# Substitutions in a minibinder for a Pseudomonas aeruginosa Hpt domain-containing protein

Target: LNQKRLQRMGAEKIHEWLILFKQHALPLLDEIDIARASQDNEKIKRAAHQLKSSCSSLGMRSASQQCAQLEQQPLSAPLPHEEITRSVAALEAWLIRKT

Starting binder: SSRRRRSARRIKDLGKFVSLFVSFFLDDEEEYELKEDLIDNFEDAVKRSDASSSDKREALREARSLRRRVRRRRQ

Co-folded model of the target and the binder:
Amino acid sequence: LNQKRLQRMGAEKIHEWLILFKQHALPLLDEIDIARASQDNEKIKRAAHQLKSSCSSLGMRSASQQCAQLEQQPLSAPLPHEEITRSVAALEAWLIRKT
Amino acid sequence: SSRRRRSARRIKDLGKFVSLFVSFFLDDEEEYELKEDLIDNFEDAVKRSDASSSDKREALREARSLRRRVRRRRQ
Repeated sequence: LNQKRLQRMGAEKIHEWLILFKQHALPLLDEIDIARASQDNEKIKRAAHQLKSSCSSLGMRSASQQCAQLEQQPLSAPLPHEEITRSVAALEAWLIRKT
Repeated sequence: SSRRRRSARRIKDLGKFVSLFVSFFLDDEEEYELKEDLIDNFEDAVKRSDASSSDKREALREARSLRRRVRRRRQ
């Protein structure tokens, strides 16, 4: 988790951004689950590509790299759900310390 | 109609997410590629959405506005 990008933002703005991220990412993760079960290669690639950029914007490097792997190997790469959940929790913990 | 309202809310929230990043990092040249990627993804999500044509046109206007800001700042 690269927090350097976020240090210039206020905690309230980061909190708002995390809320928006979760509203955006959770449907994409659900879409990936459905598309993986139906082996829909293109839907997985599209959802992974969108998640990759969103994770990068929050400095979630490991999650973004997993999304990139999923985009390249949609039917076999590890799913990013746990890493995204872990990264969000880490950001929320960081916000508590900052406040 | 319920589905249309949910879709409209989703693309509006995505627009807010992208707008926050673009606005906060507008002067950061190293983030240019990511700003463009987020705007592209926003447009793609809008085009695939079940939201009304009116809501989709409004969202696409927002995306164009964000892209103009990003590109103007690069000069």

All structures and binding effects here are predicted by computation, not measured in a laboratory.

## The second helix and the charged positions

Problem. Say whether the binder substitutions L34→N and D37→Q raise predicted binding over the template, the best design so far.

Solution. They don't; they lower it sharply, and the mutant has no reliable pose. Binder L34 lies against target S53, S56 and S57, while D37 only grazes S53. Shorter, polar asparagine may cover those serines poorly, though this pair cannot separate the effects.

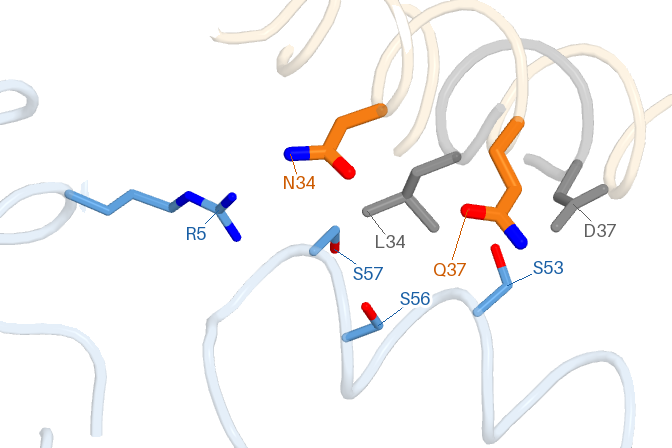
L34→N and D37→Q near target S53, S56 and S57, with old side chains gray, new ones orange and target residues blue. Dashes in these pictures mark polar contacts in a single prediction; the text follows the consensus of the predictions, so the two can differ.

Problem. Would you expect K16→Q with R48→E to loosen the binder's modelled hold?

Solution. Yes, it is predicted to loosen greatly. Binder Q16 still meets target L20, and E48 replaces a like-charge encounter with a salt bridge to target R46. That looks favorable, and although binder D13 leaves target L20, the contacts do not explain the decline.

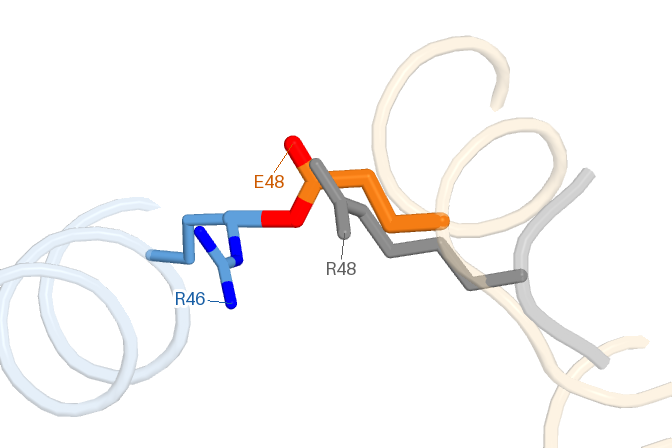
R48→E beside target R46.

Problem. Would the mutant with E31→D and D37→Q be predicted to bind better or worse than the template?

Solution. Neither; about the same, so the template stays. The shorter acid keeps the salt bridge to target R5, and Q37 still just brushes target S53. This tolerance of Q37 points to L34→N as the likelier trouble earlier.

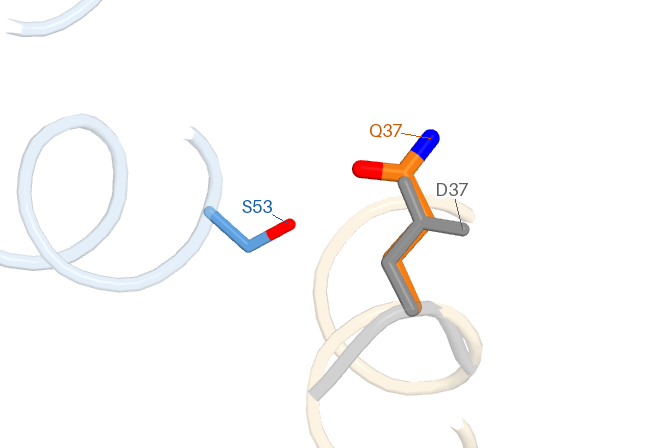
D37→Q beside target S53.

## Along the two helices

Problem. Evaluate the effect of L14→I and N41→D on computed affinity.

Solution. Computed affinity falls steeply. Binder I14 still touches target H24, and D41 keeps its hydrogen bonds to target Q50 and S53 while adding one to H49. However, binder F17 loses its backbone hydrogen bond to target W17. Isoleucine's branch near the backbone may suit the first helix poorly, or the new charge may be costly to bury.

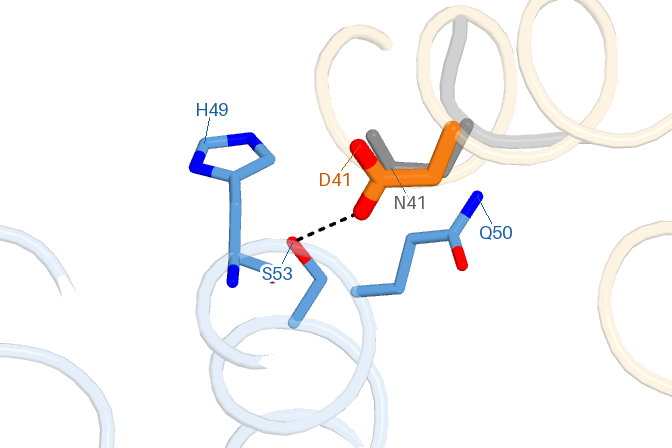
N41→D among target H49, Q50 and S53.

Problem. Say whether F17→L with R48→S raises predicted binding.

Solution. It doesn't; it lowers it greatly. The binder's F17 ring reaches target W17, L20, F21 and S54. Leucine gains H24 but gives up F21, S54 and the backbone bond to W17, while binder S48 scarcely reaches target R46. The smaller side chain plausibly underfills this largely nonpolar patch.

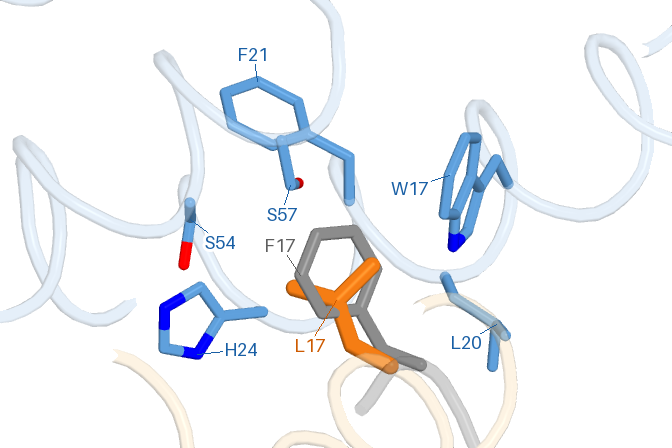
F17→L with target W17, L20, F21, H24 and S54.

Problem. Would you expect D28→E with L34→Q to loosen the modelled hold?

Solution. Yes, the predicted hold is much weaker. In the binder's loop, E28 preserves the salt bridge to target R8. Q34 hydrogen-bonds to target S56 but leaves S53, and binder F17 loses its backbone bond to target W17. A new hydrogen bond may not repay the loss of leucine's nonpolar cover.

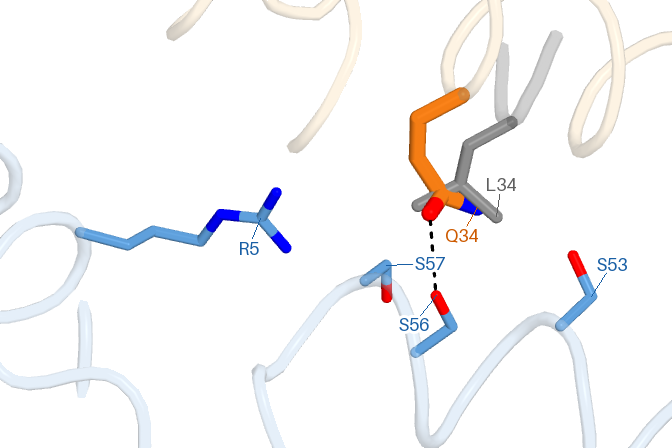
L34→Q beside target S53, S56 and S57.

Problem. Would the mutant with L14→V and L38→K be predicted to bind better or worse?

Solution. Far worse than the template, with no dependable placement. Binder L14 rests on target H24, and L38 on target S53. Valine shortens the first side chain and lysine charges the second; either could disturb the fit.

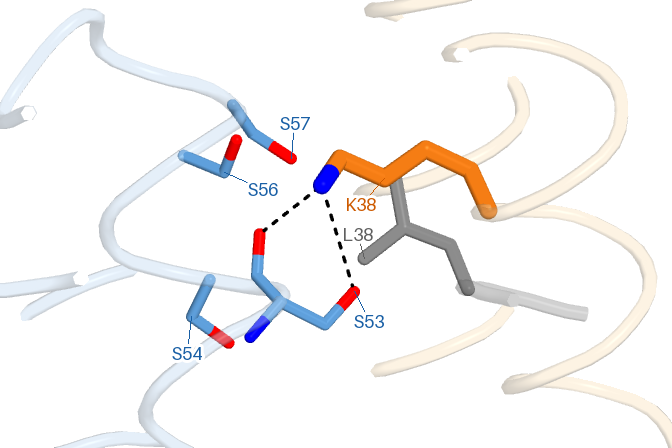
L38→K near target S53, S54, S56 and S57.

Problem. Evaluate the effect of F21→V and L34→F on computed affinity.

Solution. Computed affinity drops sharply, and the pose is uncertain. Valine removes the binder ring that meets target W17 and S57, while phenylalanine adds bulk over the target's serines. Perhaps volume cannot simply be moved from one helix to the other.

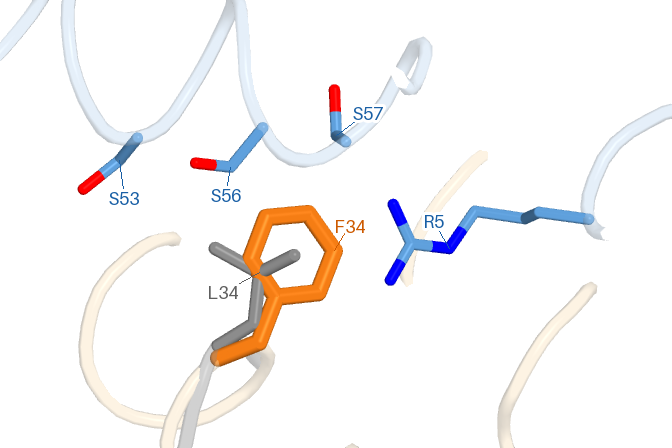
L34→F, laid onto the template's pose, near target S53, S56 and S57.

## The loop and its flanks

Problem. Say whether F25→W with D37→L raises predicted binding.

Solution. It doesn't; predicted binding is far lower, without a convincing pose. Binder F25 sits against target R5 and W17, where a larger ring may not fit. Leucine also removes a charge beside target S53, so the cause remains open.

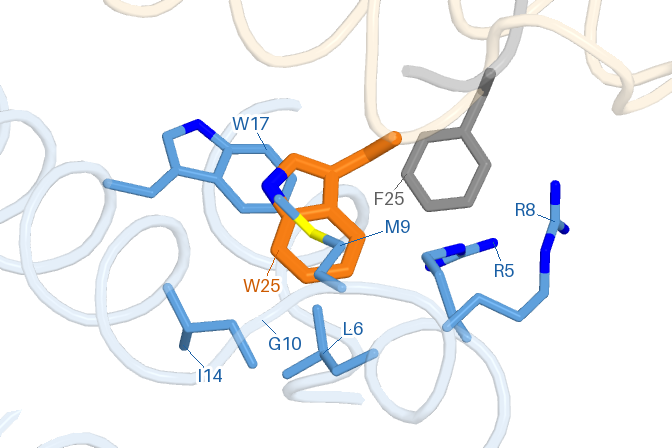
F25→W, laid onto the template's pose, near target R5, R8, M9 and W17.

Problem. Would you expect L26→N with A45→M to loosen the modelled hold?

Solution. No, the predicted hold tightens, and this mutant becomes the template. Neither residue at binder position 26 steadily touches the target. On the second helix, A45 only grazes target Q50, whereas the longer M45 also brushes H24 and L28. Binder F24 trades side-on contact with target R8 for a backbone hydrogen bond and reaches K13, while D28 loses its salt bridge to R8. A resettled loop or methionine's reach could explain the gain.

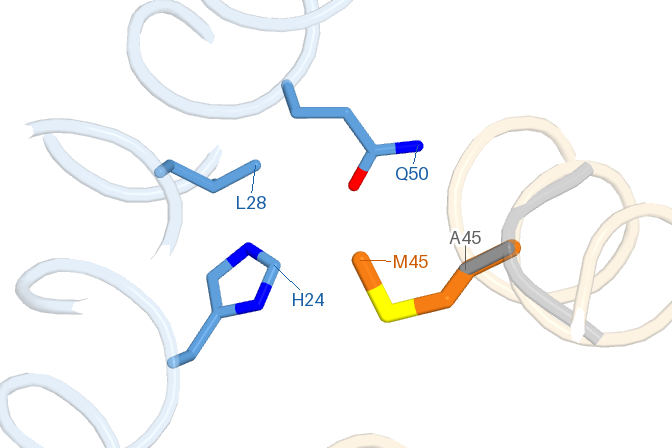
A45→M with target H24, L28 and Q50.

Problem. Would the mutant with L14→N and F24→M be predicted to bind better or worse than this template?

Solution. Much worse, and no trustworthy pose emerges. Asparagine puts a polar group where binder L14 meets target H24, and flexible methionine replaces the ring against target M9 and K13. Both could weaken nonpolar packing.

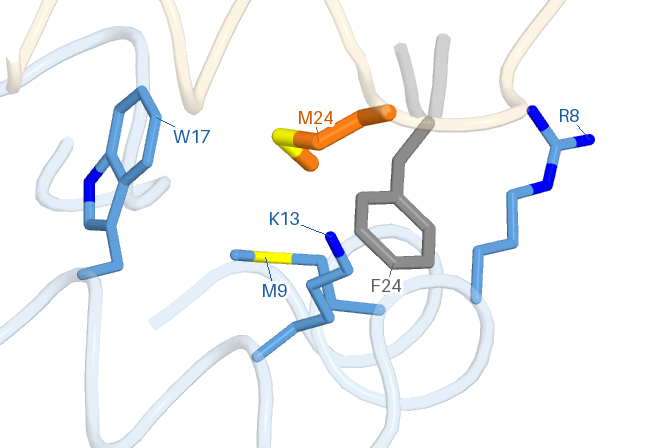
F24→M near target R8, M9, K13 and W17.

Problem. Evaluate the effect of F21→L and F25→Y on computed affinity.

Solution. Computed affinity decreases greatly, leaving the pose unresolved. Leucine takes away a binder ring beside target W17. Tyrosine adds a hydroxyl where binder F25 now meets target R5, R8, M9 and W17, and there may be little room for it.

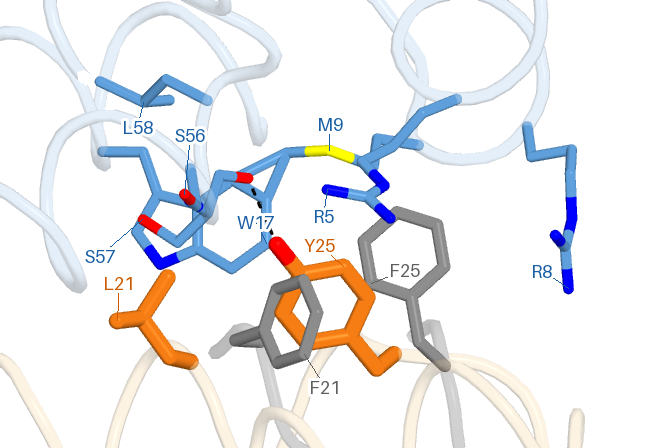
F21→L and F25→Y near target R5, M9, W17 and S57.

Problem. Say whether E31→I with L34→W raises predicted binding.

Solution. It doesn't; it lowers it steeply, and the binder has no reliable placement. Isoleucine cannot make the salt bridge to target R5 that both acids form. Tryptophan may also crowd target S53, S56 and S57.

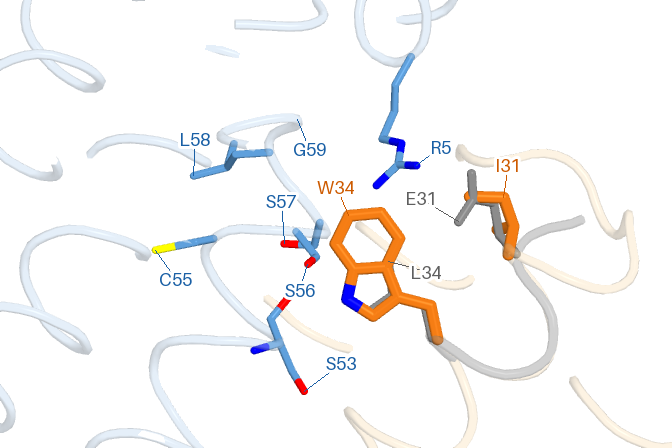
E31→I and L34→W, laid onto the template's pose, near target R5, S53, S56 and S57.

Problem. Would you expect K16→V with F25→Y to loosen the modelled hold?

Solution. Yes, the prediction is far weaker and the pose doubtful. Valine replaces the long chain lying on target L20 and is less suited to a helix. Tyrosine at binder position 25 recurs with a different partner, which makes it suspect without isolating it.

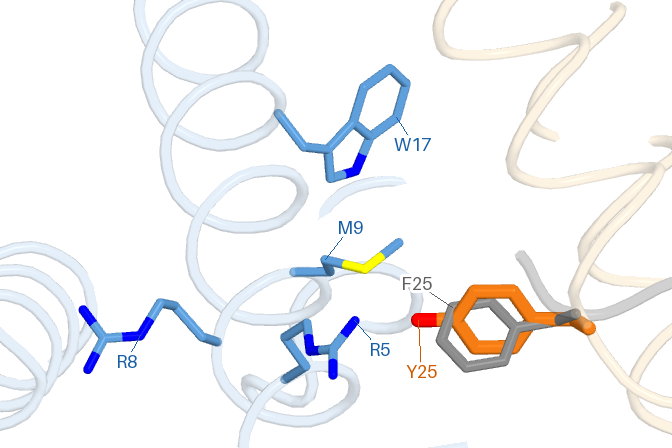
F25→Y near target R5, R8, M9 and W17.

Problem. Would the mutant with F24→Y and R48→N be predicted to bind better or worse?

Solution. Far worse than the template. Binder Y24 keeps target M9 but loses K13 and the backbone bond to R8, suggesting that the hydroxyl shifts the loop. N48 hardly reaches target R46, and binder R10 leaves target P27. Once again, removing the like charge brings no net predicted benefit.

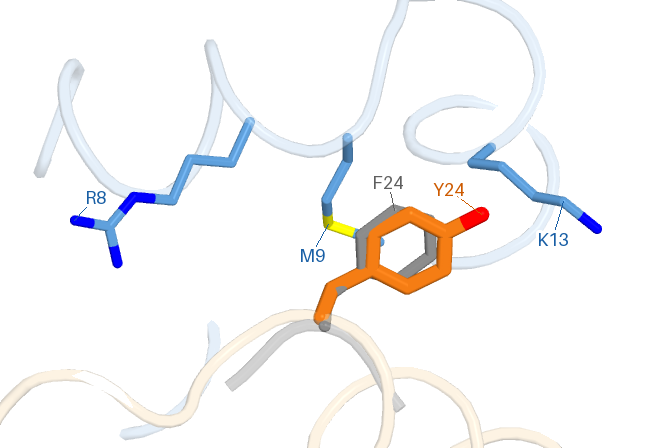
F24→Y with target R8, M9 and K13.

## Across the binding face

Problem. Evaluate the effect of F21→M and L38→I on computed affinity.

Solution. Computed affinity falls a long way. Binder M21 keeps target S57 and gains S54 but leaves W17, while I38 still meets S53. The first helix also loses contacts from R10 to target P27 and K16 to target L20, along with F17's backbone bond. The ring at position 21 may help seat that helix.

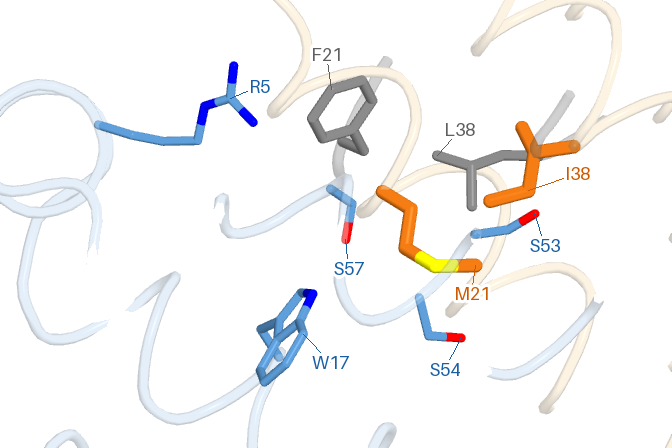
F21→M and L38→I with target W17, S53, S54 and S57.

Problem. Say whether N41→Y with M45→Q raises predicted binding.

Solution. It doesn't; predicted binding is much lower, with no settled pose. Binder N41 hydrogen-bonds to target Q50 and S53, an arrangement that bulky tyrosine is unlikely to reproduce. Glutamine also makes position 45 polar near target L28.

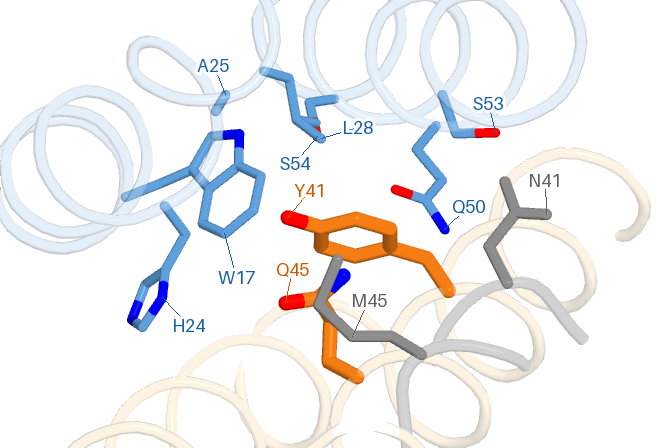
N41→Y and M45→Q near target H24, L28, Q50 and S53.

Problem. Would you expect D13→I with F25→P to loosen the modelled hold?

Solution. No, it is predicted to tighten, and both substitutions are kept. Binder D13 touches target L20, whereas uncharged I13 lies against Q23 and H24. P25 gives up all of phenylalanine's steady contacts. Binder F24 loses target K13 and its bond to R8, and now lies against R5, M9 and W17. Proline may reshape the loop so that F24 takes over, or isoleucine may supply the gain.

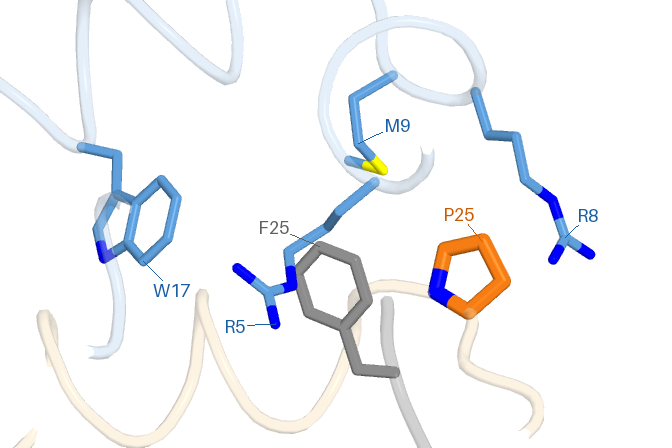
F25→P near target R5, R8, M9 and W17.

## The whole interface

The best design carries D13→I, F25→P, L26→N and A45→M. It is predicted to bind far better than the starting binder, with a confidently modelled interface.

Final binder: SSRRRRSARRIKILGKFVSLFVSFPNDDEEEYELKEDLIDNFEDMVKRSDASSSDKREALREARSLRRRVRRRRQ

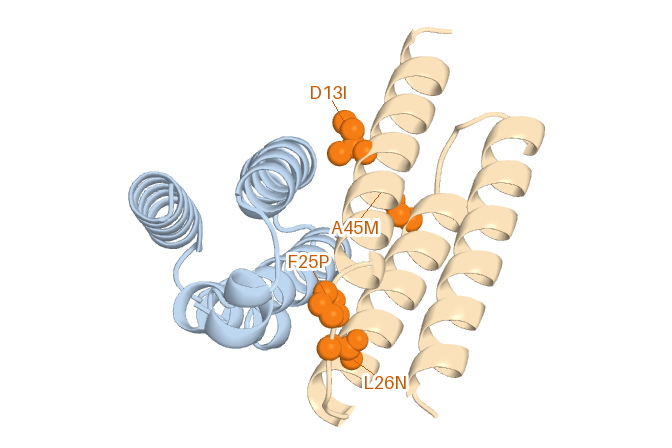
The final complex, with the target pale blue, the binder pale orange and side chains differing from the start as orange spheres.

What does this target want from a binder? Since every substitution comes paired, preferences at single positions are inferences. The predictions favor phenylalanines at binder positions 17, 21 and 24 around target W17, with L14 and I13 against target H24. Binder K16 and L20 flank this core, and R10 forms a salt bridge with target E31.

On the second helix, they favor leucines at 34 and 38 over the target's serines, an acid at 31 for target R5, and the small amide of N41 for target H49, Q50 and S53. Methionine suits position 45, as asparagine and proline suit loop positions 26 and 25, despite making little contact.

The predictions discourage polar or aromatic replacements at binder position 34, loss of the three core rings, and enlarged rings at 24 or 25. They also give no support to replacing binder R48, even though it faces target R46: a better charge match alone does not ensure stronger predicted binding.